Mutating a minibinder against an Amycolatopsis TetR-family domain

The target is a tetracycline repressor (TetR) C-terminal domain-containing protein from an unclassified Amycolatopsis, and the sequence may be just one domain of it.

Target sequence: MGVCSVVPEAPPRERVLALVRAFREALLTHRDGARVYAGTHATGPNTLGLAGSLVGALREAGFDAVAALEKALLLMHFTTGHVLEEQAATGGEAYSHLSEVGEHFTTMNYADLFERGIRLMTTDLR

The site is a mostly helical surface with a nonpolar patch (Phe23, Tyr37, Leu50, Met76), an acidic Glu25 and a polar loop (His30, Arg31, Asp32). All structures and outcomes here are computed, and none comes from an assay.

Starting binder, 64 residues: PSNQTRKDAREFVAGATLQFFKMVRDGEIEYDIKSPDGKELAKFIMENGSPEARAILIEILKSQ

Every mutation is in the binder, and each design is compared with the parent, the best design so far.

Design 1. Phe12Asn/Phe44Leu. Phe12, on the binder's first helix, lies against target Phe23, Tyr37, Leu50, Ala51 and Met76; Phe44, on the second, meets target Thr29 and His30. The pair is predicted to be damaging, and no reliable binding mode emerges. A small polar amide probably suits the nonpolar patch poorly, though either mutation could be responsible.

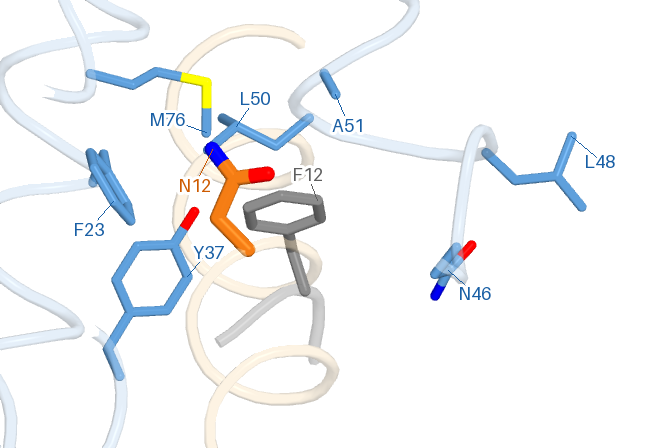
Phe12Asn, overlaid on the parent's pose near target Phe23, Tyr37 and Leu50, with the old side chain gray, the new one orange and target residues blue. Only one of the repeated predictions is pictured each time, with dashes for its possible hydrogen bonds; the text follows the consensus of the predictions, so the two can differ.

Design 2. Phe20Ala/Tyr31His. First-helix Phe20 rests on target Val36, and loop residue Tyr31 hydrogen-bonds to target Asp32. These mutations are predicted to be damaging, leaving the binder's placement uncertain. Alanine gives up nonpolar surface, and the shorter histidine may not reach the carboxylate.

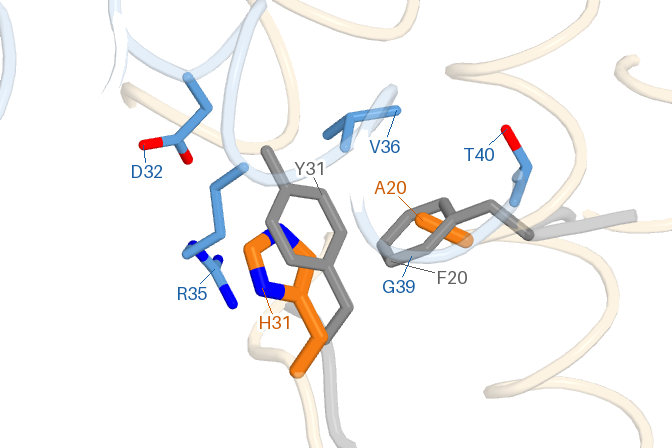
Tyr31His and Phe20Ala, overlaid on the parent's pose near target Asp32 and Val36.

Design 3. Thr17Tyr/Asp37Pro. First-helix Thr17 only grazes target Val36, while second-helix Asp37 sits against the like-charged target Asp32. The combination is predicted to be advantageous and becomes the parent. Tyr17 contacts target His30, Gly33, Val36 and Tyr37, hydrogen-bonding to His30 and the Gly33 backbone. Pro37 touches target Arg31 and Asp32. Filling space and removing repulsion may both help.

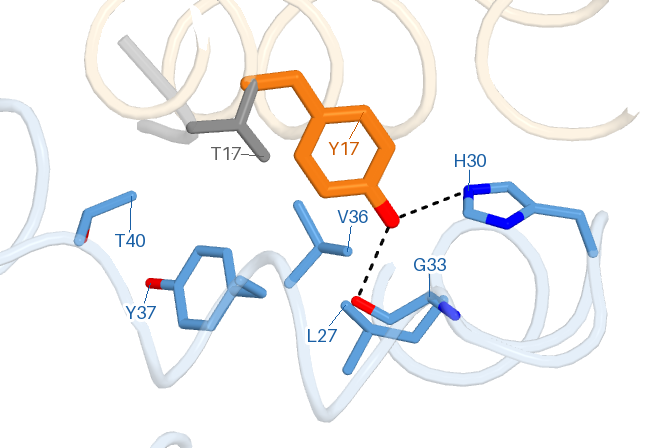
Thr17Tyr among target His30, Gly33, Val36 and Tyr37.

Design 4. Phe12Leu/Phe44Thr. Phe12 covers the target's nonpolar patch, and Phe44 leans on target Thr29 and His30. This design is predicted to be damaging and yields no dependable pose. Leucine is still hydrophobic, so ring shape may matter at position 12, unless the loss of Phe44 is the cause.

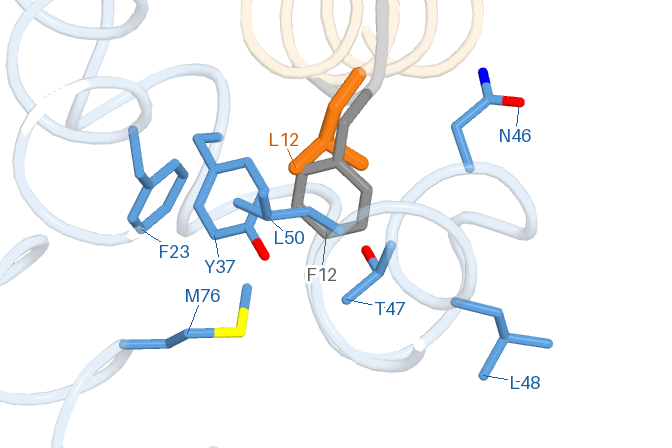
Phe12Leu near target Phe23, Tyr37, Leu50 and Met76.

Design 5. Pro1Met/Ala16Ser. Terminal Pro1 touches target Ala18, Arg21 and Ala22; first-helix Ala16 touches target Tyr37. Together the mutations are predicted to be strongly advantageous, and both are kept. Each retains its partners, and a backbone hydrogen bond appears between Ser16 and target Thr40, while binder Tyr17, Pro37 and Leu41 lose some packing. These small shifts do not explain so large a gain.

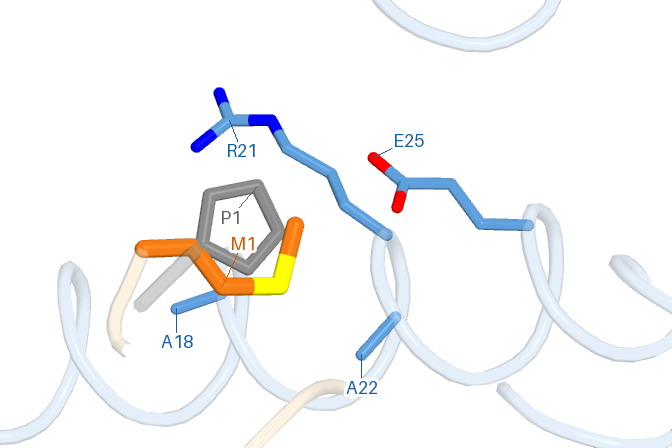
Pro1Met beside target Ala18, Arg21 and Ala22.

Design 6. Glu28Lys/Pro51Glu. Neither loop residue Glu28 nor third-helix Pro51 contacts the target consistently. The change is predicted to be advantageous, giving a new parent. The replacements also stay off the interface, so any benefit is presumably indirect, perhaps through the binder's fold or charge distribution.

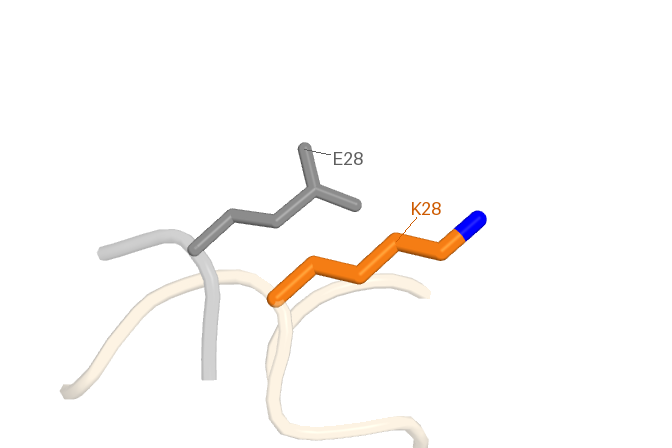
Glu28Lys, with no target residue close enough to draw.

Design 7. Arg6Asn/Arg10Gly. On the first helix, Arg6 forms a salt bridge with target Glu25, and Arg10 lies against target Ala26. Replacing both is predicted to be severely damaging, with no well-defined complex. Asparagine cannot supply the charge pair, and glycine may loosen the helix.

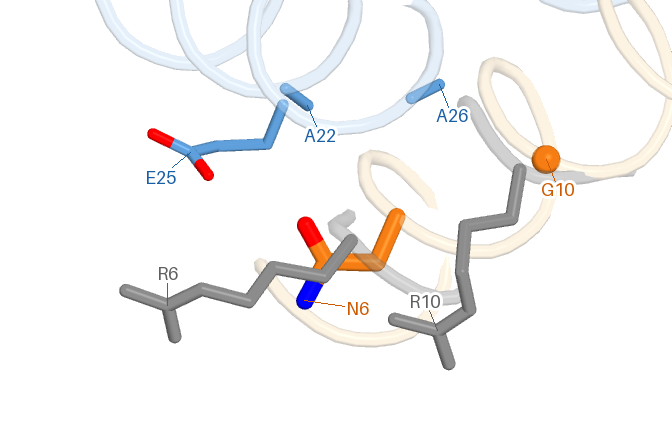
Arg6Asn and Arg10Gly near target Ala22, Glu25 and Ala26.

Design 8. Tyr17Leu/Pro37Gln. Tyr17 hydrogen-bonds to target His30 and Gly33, and Pro37 rests on target Arg31. This pair is predicted to be highly damaging, and the binder finds no convincing position. Leucine lacks both ring and hydroxyl, while glutamine may relax the start of the second helix.

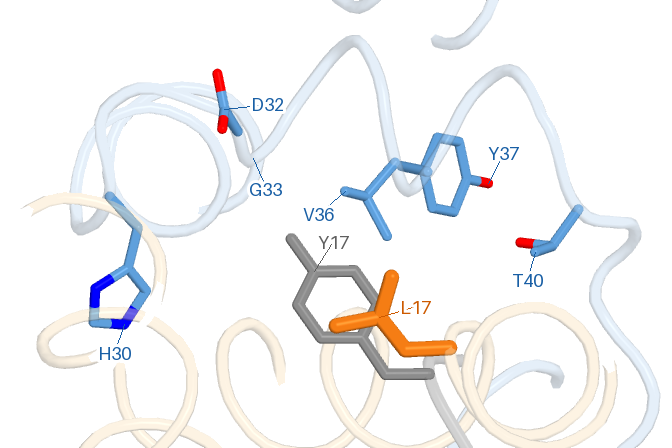
Tyr17Leu near target His30, Gly33, Val36 and Tyr37.

Design 9. Arg10Ile/Phe12Asn. Arg10 meets target Ala26; in this parent, Phe12 meets target Phe23, Tyr37, Thr47, Leu50 and Met76. The result is predicted to be severely damaging, without a trustworthy pose. Asn12 has now fared poorly with different partners, which points toward the lost ring without clearing Ile10.

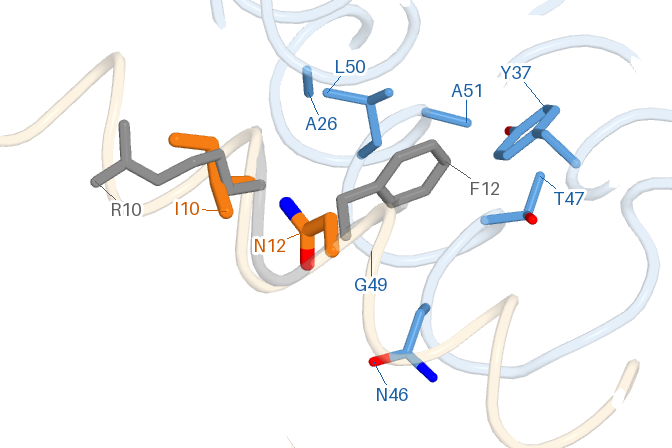
Phe12Asn and Arg10Ile near target Ala26, Tyr37 and Leu50.

Design 10. Phe12Ser/Tyr17Leu. Phe12 occupies the nonpolar patch, and Tyr17 reaches from target Val36 and Tyr37 to His30. The double mutation is predicted to be strongly damaging, and the binding mode is unresolved. Removing both rings probably strips much of the first helix's packing surface.

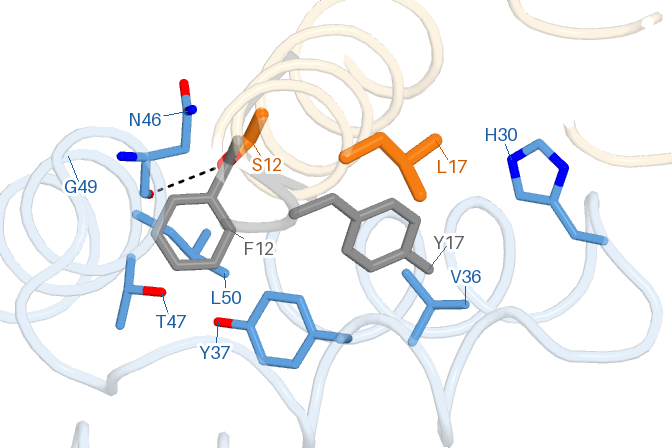
Phe12Ser and Tyr17Leu near target His30, Val36, Tyr37 and Leu50.

Design 11. Arg6Gln/Phe44Tyr. Arg6 pairs with target Glu25, and Phe44 contacts target Thr29 and His30. These substitutions are predicted to be highly damaging. Gln6 touches target Ala22 with no salt bridge, and Tyr44 keeps only His30. Despite new packing elsewhere, binder Tyr17 loses its hydrogen bond to His30, and binder Met1 loses target Arg21 and Ala22. As in design 7, the missing charge pair is a plausible contributor.

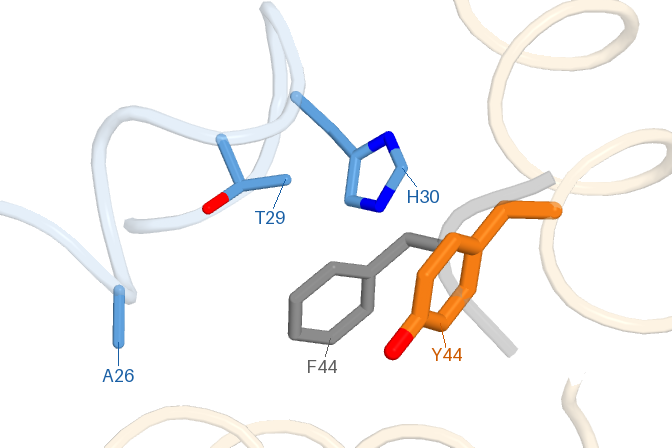
Phe44Tyr beside target Ala26, Thr29 and His30.

Design 12. Met1Glu/Pro36Tyr. Met1 lies along target Ala18, Arg21 and Ala22, while second-helix Pro36 just brushes target Arg31. The pair is predicted to be damaging. Tyr36 settles against Arg31, but Glu1 retains only Ala18 and forms no salt bridge with Arg21. The lost terminal packing may outweigh the new contact.

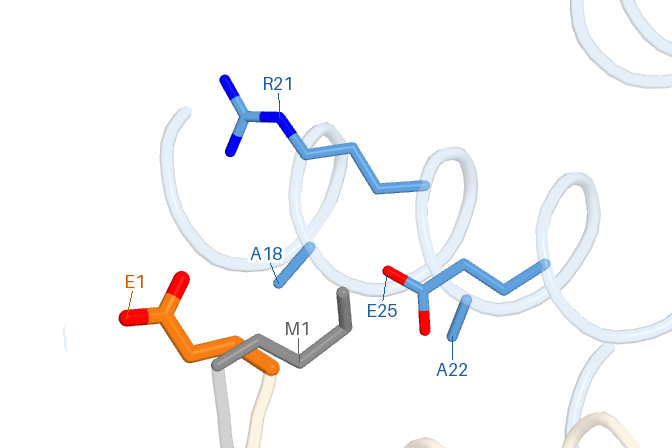
Met1Glu near target Ala18, Arg21, Ala22 and Glu25.

Design 13. Ile29Thr/Glu40Phe. Loop residue Ile29 has no lasting target contact. Second-helix Glu40 touches target His30 and Arg31, making a salt bridge to Arg31 and a hydrogen bond to its backbone. This design is predicted to be severely damaging. Phe40 lies on target Thr29 and His30 without those bonds, and binder Tyr17 loses His30, although Ser16 gains a hydrogen bond to target Thr40. The loop seems to favor an acidic partner here, but Thr29 of the binder could also disturb its fold.

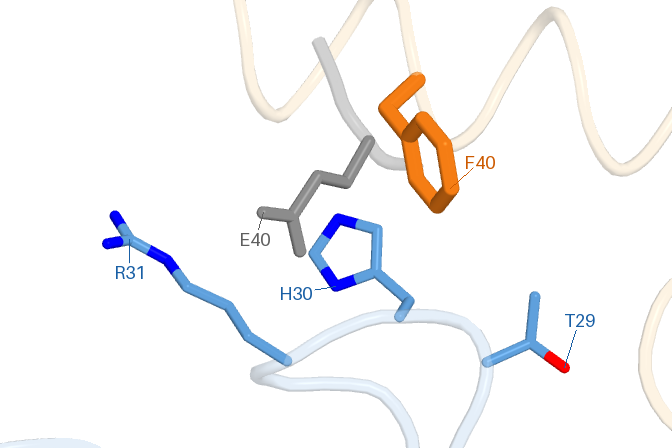
Glu40Phe beside target Thr29, His30 and Arg31.

Design 14. Ser16Leu/Phe20Tyr. Ser16 sits against target Tyr37, and Phe20 against target Val36 and Thr40. Enlarging both is predicted to be strongly damaging, with no credible docked arrangement. Position 16 accommodates alanine and serine, so leucine may crowd it; the added hydroxyl at 20 may also fit poorly.

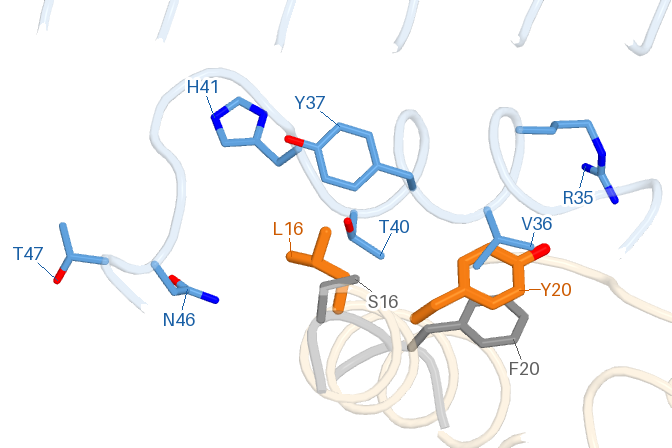
Ser16Leu and Phe20Tyr near target Val36, Tyr37 and Thr40.

Design 15. Thr5Met/Ala9Leu. On the first helix, Thr5 touches target Leu19, and Ala9 nestles against target Ala22 and Leu50. The mutations are predicted to be highly damaging, and the complex is poorly defined. Bulkier side chains probably keep this helix from lying close to the target.

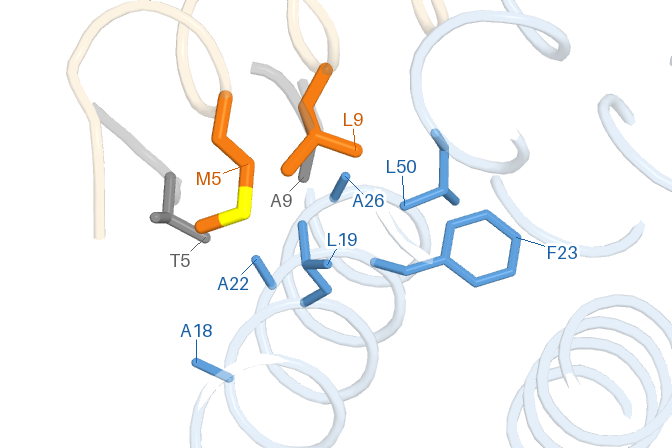
Ala9Leu and Thr5Met near target Leu19, Ala22 and Leu50.

Design 16. Phe12Trp/Pro37Asn. Phe12 fills the nonpolar patch, and Pro37 touches target Arg31. The combination is predicted to be severely damaging. Trp12 nevertheless stays on the patch and hydrogen-bonds to target Tyr37, while Asn37 hydrogen-bonds to target Arg31 and Asp32. Binder Arg10, Tyr31 and Glu40 lose packing, and Tyr17 and Leu41 gain some. The contacts do not readily explain the decline; the larger ring may shift the binder, or proline's rigidity may be missed.

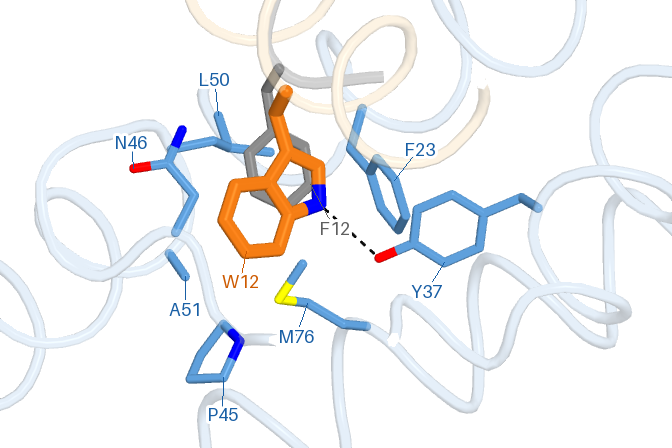
Phe12Trp among target Phe23, Tyr37, Leu50 and Met76.

Design 17. Pro37Trp/Glu40Tyr. Both original residues contact target Arg31, Glu40 through a salt bridge. This pair is predicted to be strongly damaging, and no stable placement is found. As in design 13, the acid is gone, and the bulky rings may also crowd the target loop.

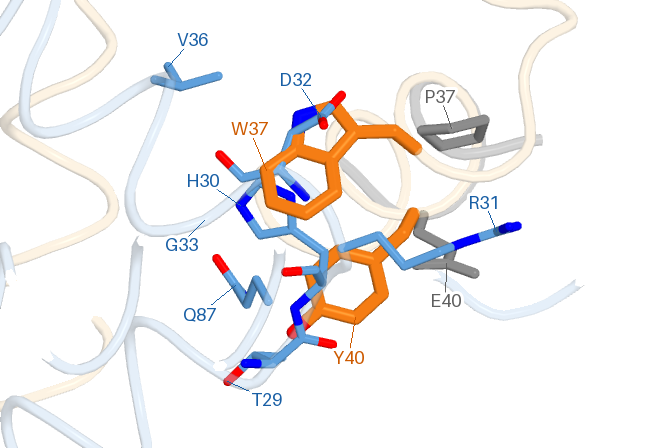
Pro37Trp and Glu40Tyr, overlaid on the parent's pose near target His30, Arg31 and Asp32.

Design 6 is the best overall, carrying Pro1Met/Ala16Ser/Thr17Tyr/Glu28Lys/Asp37Pro/Pro51Glu. It is predicted to be strongly advantageous relative to the start, and its interface is modelled with confidence.

Final binder: MSNQTRKDAREFVAGSYLQFFKMVRDGKIEYDIKSPPGKELAKFIMENGSEEARAILIEILKSQ

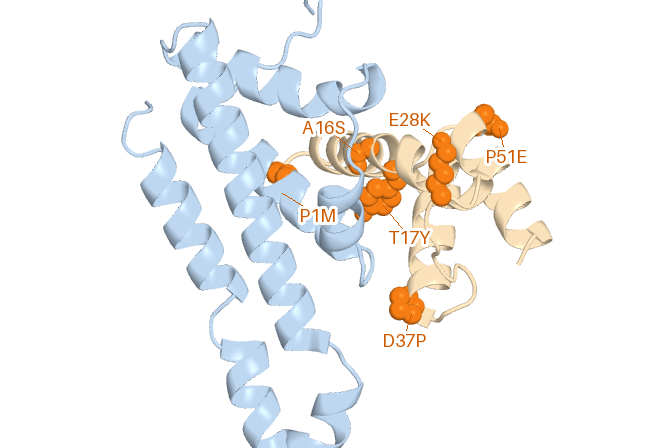
The final complex, with the target pale blue, the binder pale orange and side chains that differ from the start as orange spheres.

Because mutations came in pairs, individual preferences remain inferences. The predictions favor a first helix with Phe12 on the target's nonpolar patch, Val13 against target Phe23, Ala26 and Leu27, and Phe20 on target Val36. Binder Tyr17 supplies both packing and hydrogen bonds near target His30. Small residues suit binder positions 5, 9 and 16, and methionine suits position 1.

Around this core, the predictions favor complementary charges: binder Arg6 for target Glu25, and binder Glu40 for target Arg31. The binder's Tyr31, Pro37, Leu41 and Phe44 line the target's polar loop, while its Arg10 covers target Ala26. They disfavor an acid at binder position 37, bulk at the close-fitting positions, loss of either salt bridge, and any tested replacement of Phe12 or Tyr17, even one that adds a hydrogen bond.